Target, a PepSY domain-containing protein from Nitrospira (possibly just one domain): MGLTFRRRGGRVLAALLALAWEVGPPPLWANPAQDRLAAMSEVERSEALAVFVESGGHSCRTVARTFFQGEDAKGNVFWDVECTGGESYVVVIKNDVPGSTRVMTCRRLRAVAGAGCFKKLE

Starting minibinder: DEEEIKKLFEKLMKKAASSSGGSFMKKLKSMAAAAASDDDDDDGKNSPYSVMYEMMKRFPNDSPEELYEKFKNIMSVFSPKDIIKMFKKLLQ

Predicted complex (target, then binder):
Amino acid sequence: MGLTFRRRGGRVLAALLALAWEVGPPPLWANPAQDRLAAMSEVERSEALAVFVESGGHSCRTVARTFFQGEDAKGNVFWDVECTGGESYVVVIKNDVPGSTRVMTCRRLRAVAGAGCFKKLE
Amino acid sequence: DEEEIKKLFEKLMKKAASSSGGSFMKKLKSMAAAAASDDDDDDGKNSPYSVMYEMMKRFPNDSPEELYEKFKNIMSVFSPKDIIKMFKKLLQ
Repeated sequence: MGLTFRRRGGRVLAALLALAWEVGPPPLWANPAQDRLAAMSEVERSEALAVFVESGGHSCRTVARTFFQGEDAKGNVFWDVECTGGESYVVVIKNDVPGSTRVMTCRRLRAVAGAGCFKKLE
Repeated sequence: DEEEIKKLFEKLMKKAASSSGGSFMKKLKSMAAAAASDDDDDDGKNSPYSVMYEMMKRFPNDSPEELYEKFKNIMSVFSPKDIIKMFKKLLQ
């Protein structure tokens, strides 16, 4: 296994193997949690996002609306949640192996990023 | 993986139904609190324990089958390995 497939004379076999393997893996910016959230009905999605908001230490008994802000260059996704009678939150689902989630208020998002909730990311 | 998770989920629901005085939910809440203290980055970071606790608290009248469908949707953000680890600890 000392042969490198970067040499022109030997690359045909190694390139075919490398192409087959690289075609298979998803890109790093693909976010499987986003695929599942996007496939949910609005009721199911509201339930999931409310659980994430409450798991983050906030109160959200009833969801008035949800909104997909978008995803950033790394594939992290941003879902907004308006909690009836309470605050609005953004749930950030990181595009990482553990599936890390973070929750912040829309007020904090405005303060730290100048971004508004319930608007598409730039 | 998926079949193992479903089997462990079913065992967990049987344990929760047989527990008295809400002891299972207290254990789950305690483990959620312990998981949060292991990570000082507390800006609303979720653990499988805290999400599971809030899910079960939010849907207390669901059948195990109804809850499993919500579980699959909600917990899909976590890796199967972390979910299995959580279930095994809760079943101990």

The site on the target combined a helical face, where hydrophobic Ala48, Val51 and Phe52 lay beside Glu47, Glu54 and Ser55, with a strand from Thr101 to Met104 and nearby Arg108. Nothing here was measured: the structures and binding effects are all computed. Each design was made from the best so far, the baseline, and compared with it.

The first design, with serine in place of Asp1 and phenylalanine in place of Leu67, was predicted to enhance affinity and became the baseline. Neither position touched the target steadily, before or after. Elsewhere, binder Met55 and Phe59 came to rest on target Val51, and Lys70 formed a salt bridge with target Glu47, so any benefit was probably indirect.

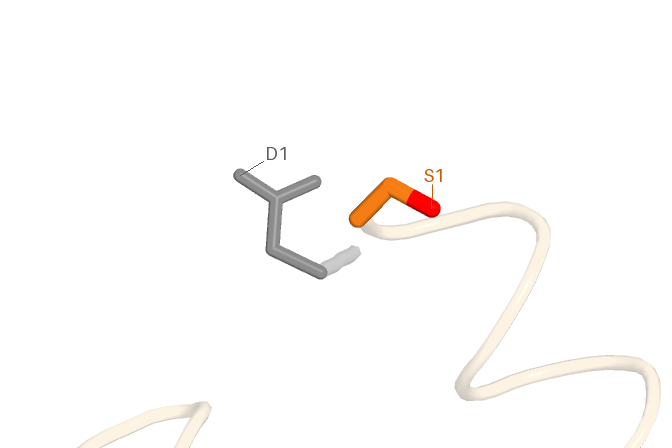
Serine in place of Asp1, with no target residue near enough to draw; close-ups show old side chains gray, new ones orange and target residues blue. Only one of the repeated predictions is pictured each time, with dashes for its possible hydrogen bonds; the text follows the consensus of the predictions, so the two can differ.

With leucine in place of Gly44 and lysine in place of the binder's Glu54, predicted binding went down. Leu44 kept the backbone hydrogen bond to target Val103 and reached target Gly56 and His58, while Lys54 removed a repulsion with the target's own Glu54 without forming a salt bridge. Binder Asp43 lost touch with target Met104, but neither mutation can be blamed individually.

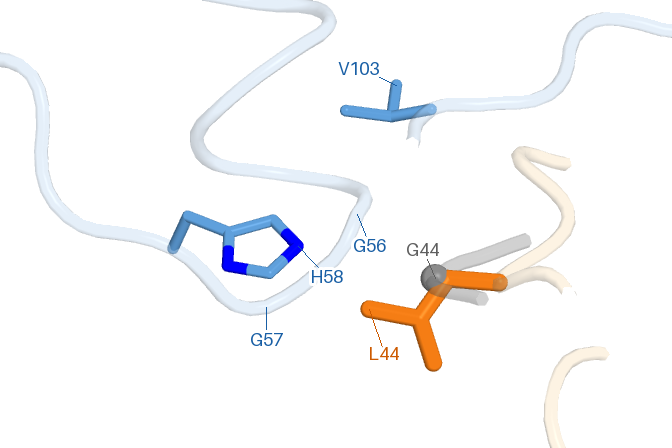
Leucine in place of Gly44 near target Gly56, His58 and Val103, with the old binder overlaid on the new pose.

When aspartate in place of Arg58 and methionine in place of Phe78 were introduced, modelled binding weakened greatly. Arg58 had made a salt bridge with target Glu54 and hydrogen bonds to the backbone of target Cys60 and Arg61. Aspartate offered only a like charge, and the pose shifted, breaking Gly44's bond to target Val103. Phe78 had merely grazed the target, making the arginine the likelier loss.

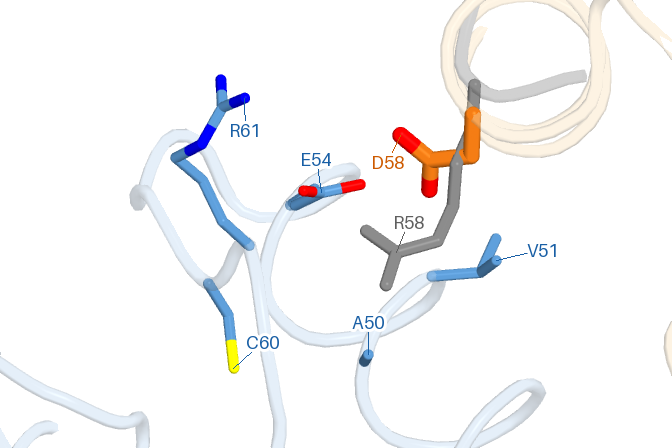
Aspartate in place of Arg58, beside target Glu54, Cys60 and Arg61.

The binder was next given glutamine in place of Asp39, aspartate in place of Glu54 and tyrosine in place of Arg58. A large predicted impairment followed, and no reliable pose emerged. The mutations removed two salt bridge partners, for target Arg102 and Glu54, though their separate costs are unknown.

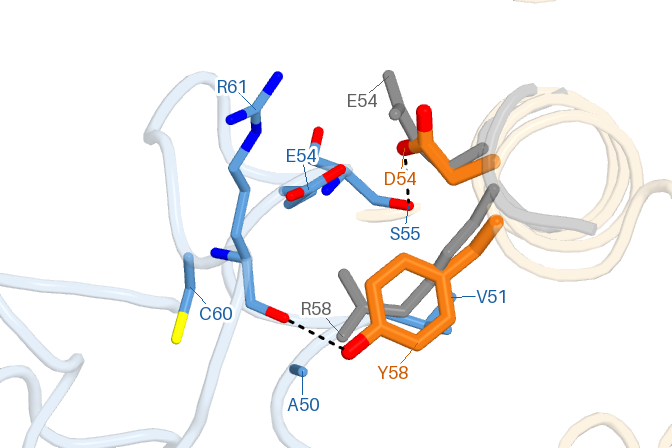
Tyrosine in place of Arg58 and aspartate in place of binder Glu54, with target Glu54, Ser55, Cys60 and Arg61.

The design with histidine in place of Ser50 and valine in place of Ile74 came out as strongly affinity-lowering in the prediction. His50 leaned on target Ser55 where serine had hydrogen-bonded to it. Val74 still touched target Ala48, Val51 and Phe52, but with one carbon fewer may have filled that patch less well. The binder's acidic loop also rearranged its salt bridges.

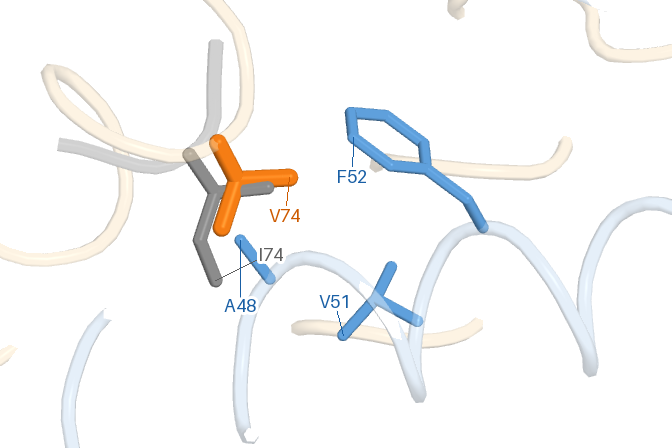
Valine in place of Ile74, against target Ala48, Val51 and Phe52.

For aspartate in place of binder Glu54 on its own, the computed direction was downward. The shorter acid gained a hydrogen bond to target Ser55 but still faced target Glu54. Presumably that bond could not pay for holding a negative charge in the interface so near another.

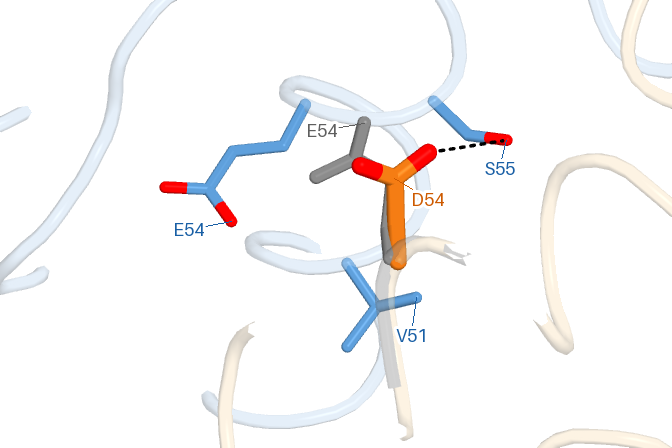
Aspartate in place of binder Glu54, near target Val51, Glu54 and Ser55.

Introducing glutamine in place of Ser76 weakened predicted binding. Both residues lay against target Arg36, so the longer side chain found no new partner. Binder Asp42 and Asp43 lost packing on target Arg108 and Met104, but the local contacts don't explain the result.

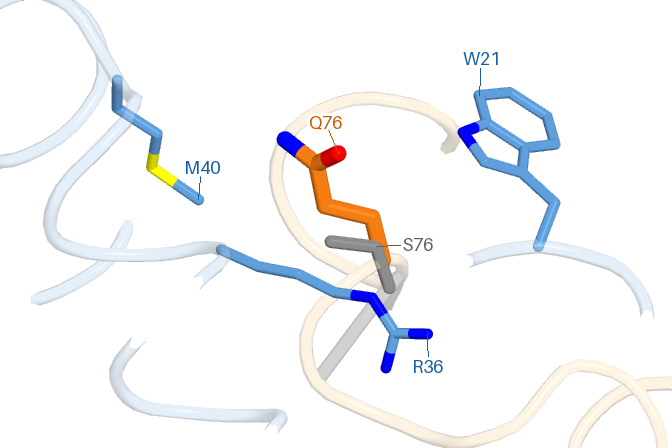
Glutamine in place of Ser76, with target Trp21, Arg36 and Met40.

Another design took valine in place of Ser50, serine in place of binder Glu54 and leucine in place of Asn73, and modelled binding suffered. Val50 gave up the hydrogen bond to target Ser55, while Ser54 made one. Leu73 kept target Met40 and added Glu44. Binder Asp41 and Asp42 lost their salt bridges to target Arg102 and Arg108, which may have outweighed the relief of charge repulsion at position 54.

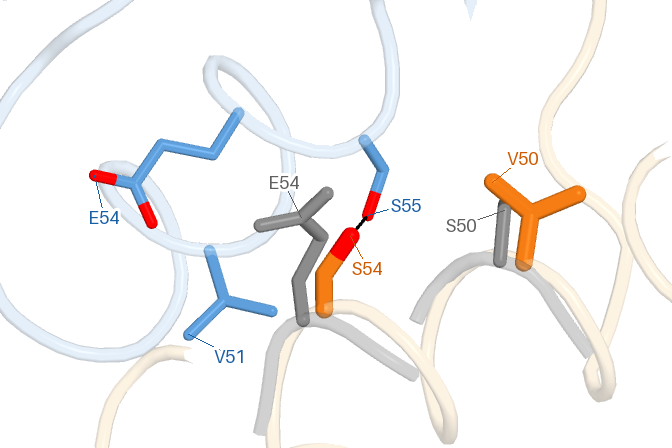
Serine in place of binder Glu54 and valine in place of Ser50, by target Val51, Glu54 and Ser55.

Isoleucine in place of Lys45, with leucine in place of Phe59, was predicted to lower affinity. Lys45 had packed against target Arg102 despite their like charges, whereas isoleucine only brushed it. Leu59 kept target Glu47 but no longer reached Val51. Thinner packing at either position could account for the drop.

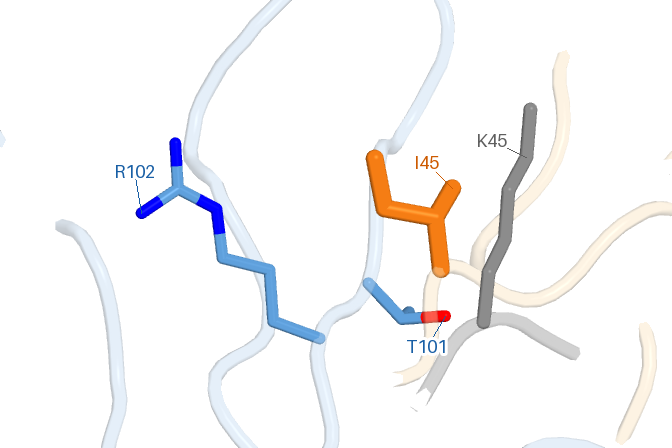
Isoleucine in place of Lys45, near target Thr101 and Arg102.

With glutamine in place of both Arg58 and Lys70, predicted binding fell sharply, and the binder could not be placed with confidence. These residues had paired with target Glu54 and Glu47 respectively. Glutamine can hydrogen-bond but has no charge, which suggests this acidic face needed at least one of its positive partners.

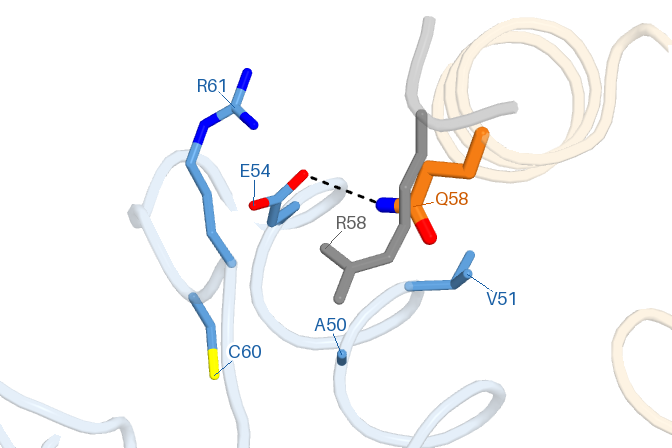
Glutamine in place of Arg58, with target Glu54, Cys60 and Arg61.

When alanine in place of binder Glu54 went into the baseline, computed binding improved, and the mutation was carried forward. Alanine still sat against target Glu54 and Ser55, now without repulsion, and binder Ser50 gained a backbone hydrogen bond to target Ser55. Set against the aspartate result, this suggests a small, uncharged side chain suited the spot. The earlier lysine and serine had come with other mutations, so neither was a clean test.

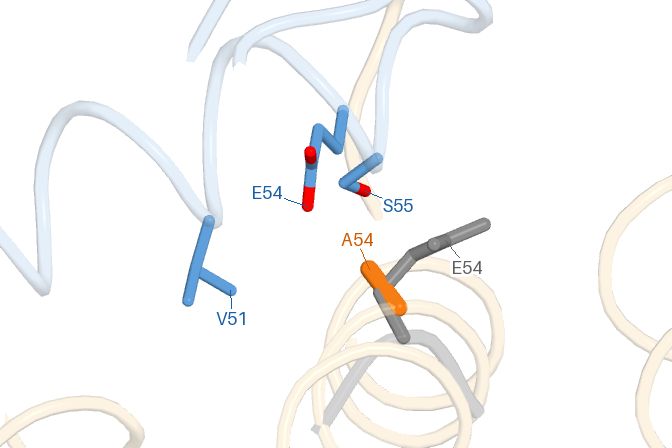
Alanine in place of binder Glu54, near target Val51, Glu54 and Ser55.

The binder then received glutamate in place of Asp82, with no net predicted effect, so the baseline stood. The longer side chain settled on target Pro98, which aspartate had only skimmed, and binder Asp39 and Asp41 formed salt bridges with target Arg102. These peripheral gains apparently counted for little.

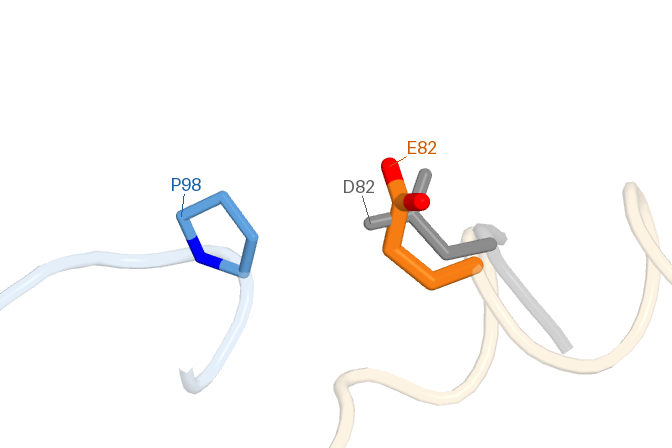
Glutamate in place of Asp82, beside target Pro98.

Serine in place of Asp42 was predicted to preserve affinity and was not kept. Neither residue held a lasting target contact in this background, so that charge seemed dispensable.

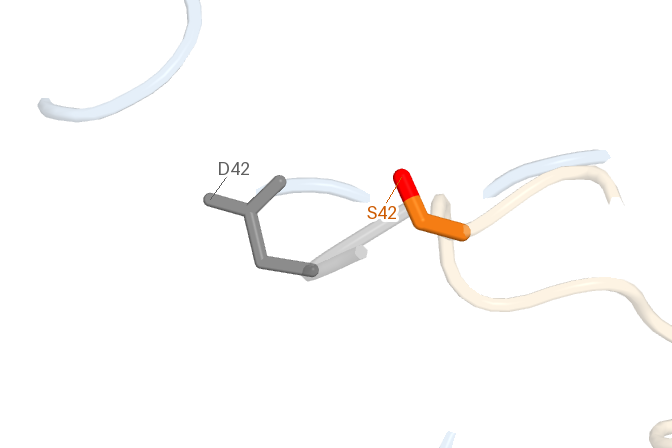
Serine in place of Asp42, with the old binder overlaid on the new pose and no target residue near enough to draw.

For isoleucine in place of Asp42, methionine in place of Asn46 and methionine in place of Phe87, predicted binding went up, making this the baseline. Ile42 packed on target Arg108, while position 87 stayed out of contact. Met46 exchanged asparagine's side-chain hydrogen bonds for packing on target Phe52, keeping its contact and backbone bond with Thr101. Binder Ser50 and Val51 also lost their bonds to target Ser55. Nonpolar burial plausibly outweighed these losses, though no mutation was isolated.

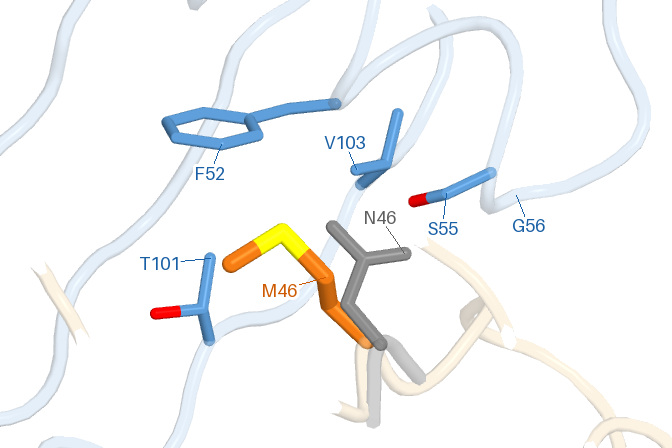
Methionine in place of Asn46, among target Phe52, Ser55, Gly56, Thr101 and Val103.

Putting lysine in place of Phe59 weakened modelled binding. The ring had covered target Glu47 and Val51, while lysine made no stable contact, even with an acid nearby. Binder Lys70 lost its salt bridge to target Glu47, and Arg58 picked one up. Like the earlier leucine design, this pointed to the value of covering target Val51.

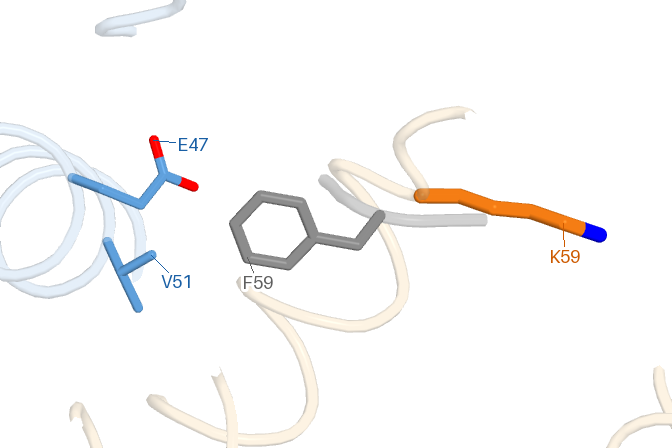
Lysine in place of Phe59, near target Glu47 and Val51.

The binder was changed by phenylalanine in place of Asp43, isoleucine in place of Gly44 and serine in place of Val51, and predicted binding was impaired. Phe43 packed on target Arg102 and Met104 but gave up the salt bridge to Arg108, which binder Ile42 also stopped touching. Ile44 kept its backbone bond and added target Gly56. Ser51 traded packing on target Phe52 for hydrogen bonds to Ser55, probably a poor exchange beside a hydrophobic patch.

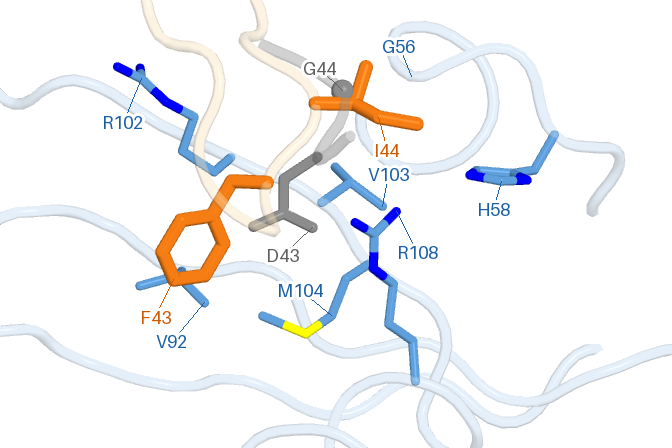
Phenylalanine in place of Asp43 and isoleucine in place of Gly44, with target Gly56, Arg102, Val103, Met104 and Arg108.

The best design overall carried Ser1, Ile42, Met46, Ala54, Phe67 and Met87. It had a confidently modelled interface and was predicted to bind far better than the start.

Its sequence: SEEEIKKLFEKLMKKAASSSGGSFMKKLKSMAAAAASDDDDIDGKMSPYSVMYAMMKRFPNDSPEEFYEKFKNIMSVFSPKDIIKMMKKLLQ

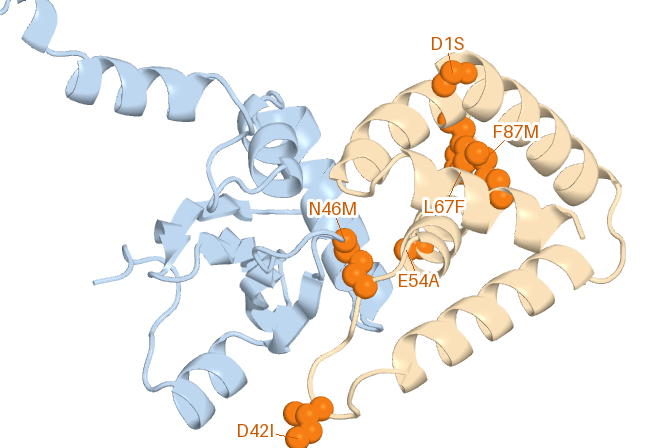
The final complex, target pale blue and binder pale orange, with side chains that differ from the start as orange spheres.

For this target, the predictions favor a hydrophobic center with matching charges around it. Binder Met46, Val51, Met55, Phe59, Ile74 and Val77 covered the target's Val51 and Phe52 patch, and designs that made those side chains smaller or more polar fared worse. Arg58 and Lys70 answered target Glu54 and Glu47, and every design lacking Arg58 did far worse, although each carried other mutations. At the strand, the favored arrangement kept backbone bonds from binder Gly44 and Met46, with Asp39 and Asp43 facing target Arg102 and Arg108. Binder position 54 did best as alanine. The predictions argue against acids facing target Glu54 and against trading nonpolar packing for hydrogen bonds to target Ser55, and they gave no support to enlarging binder Gly44 or Ser50.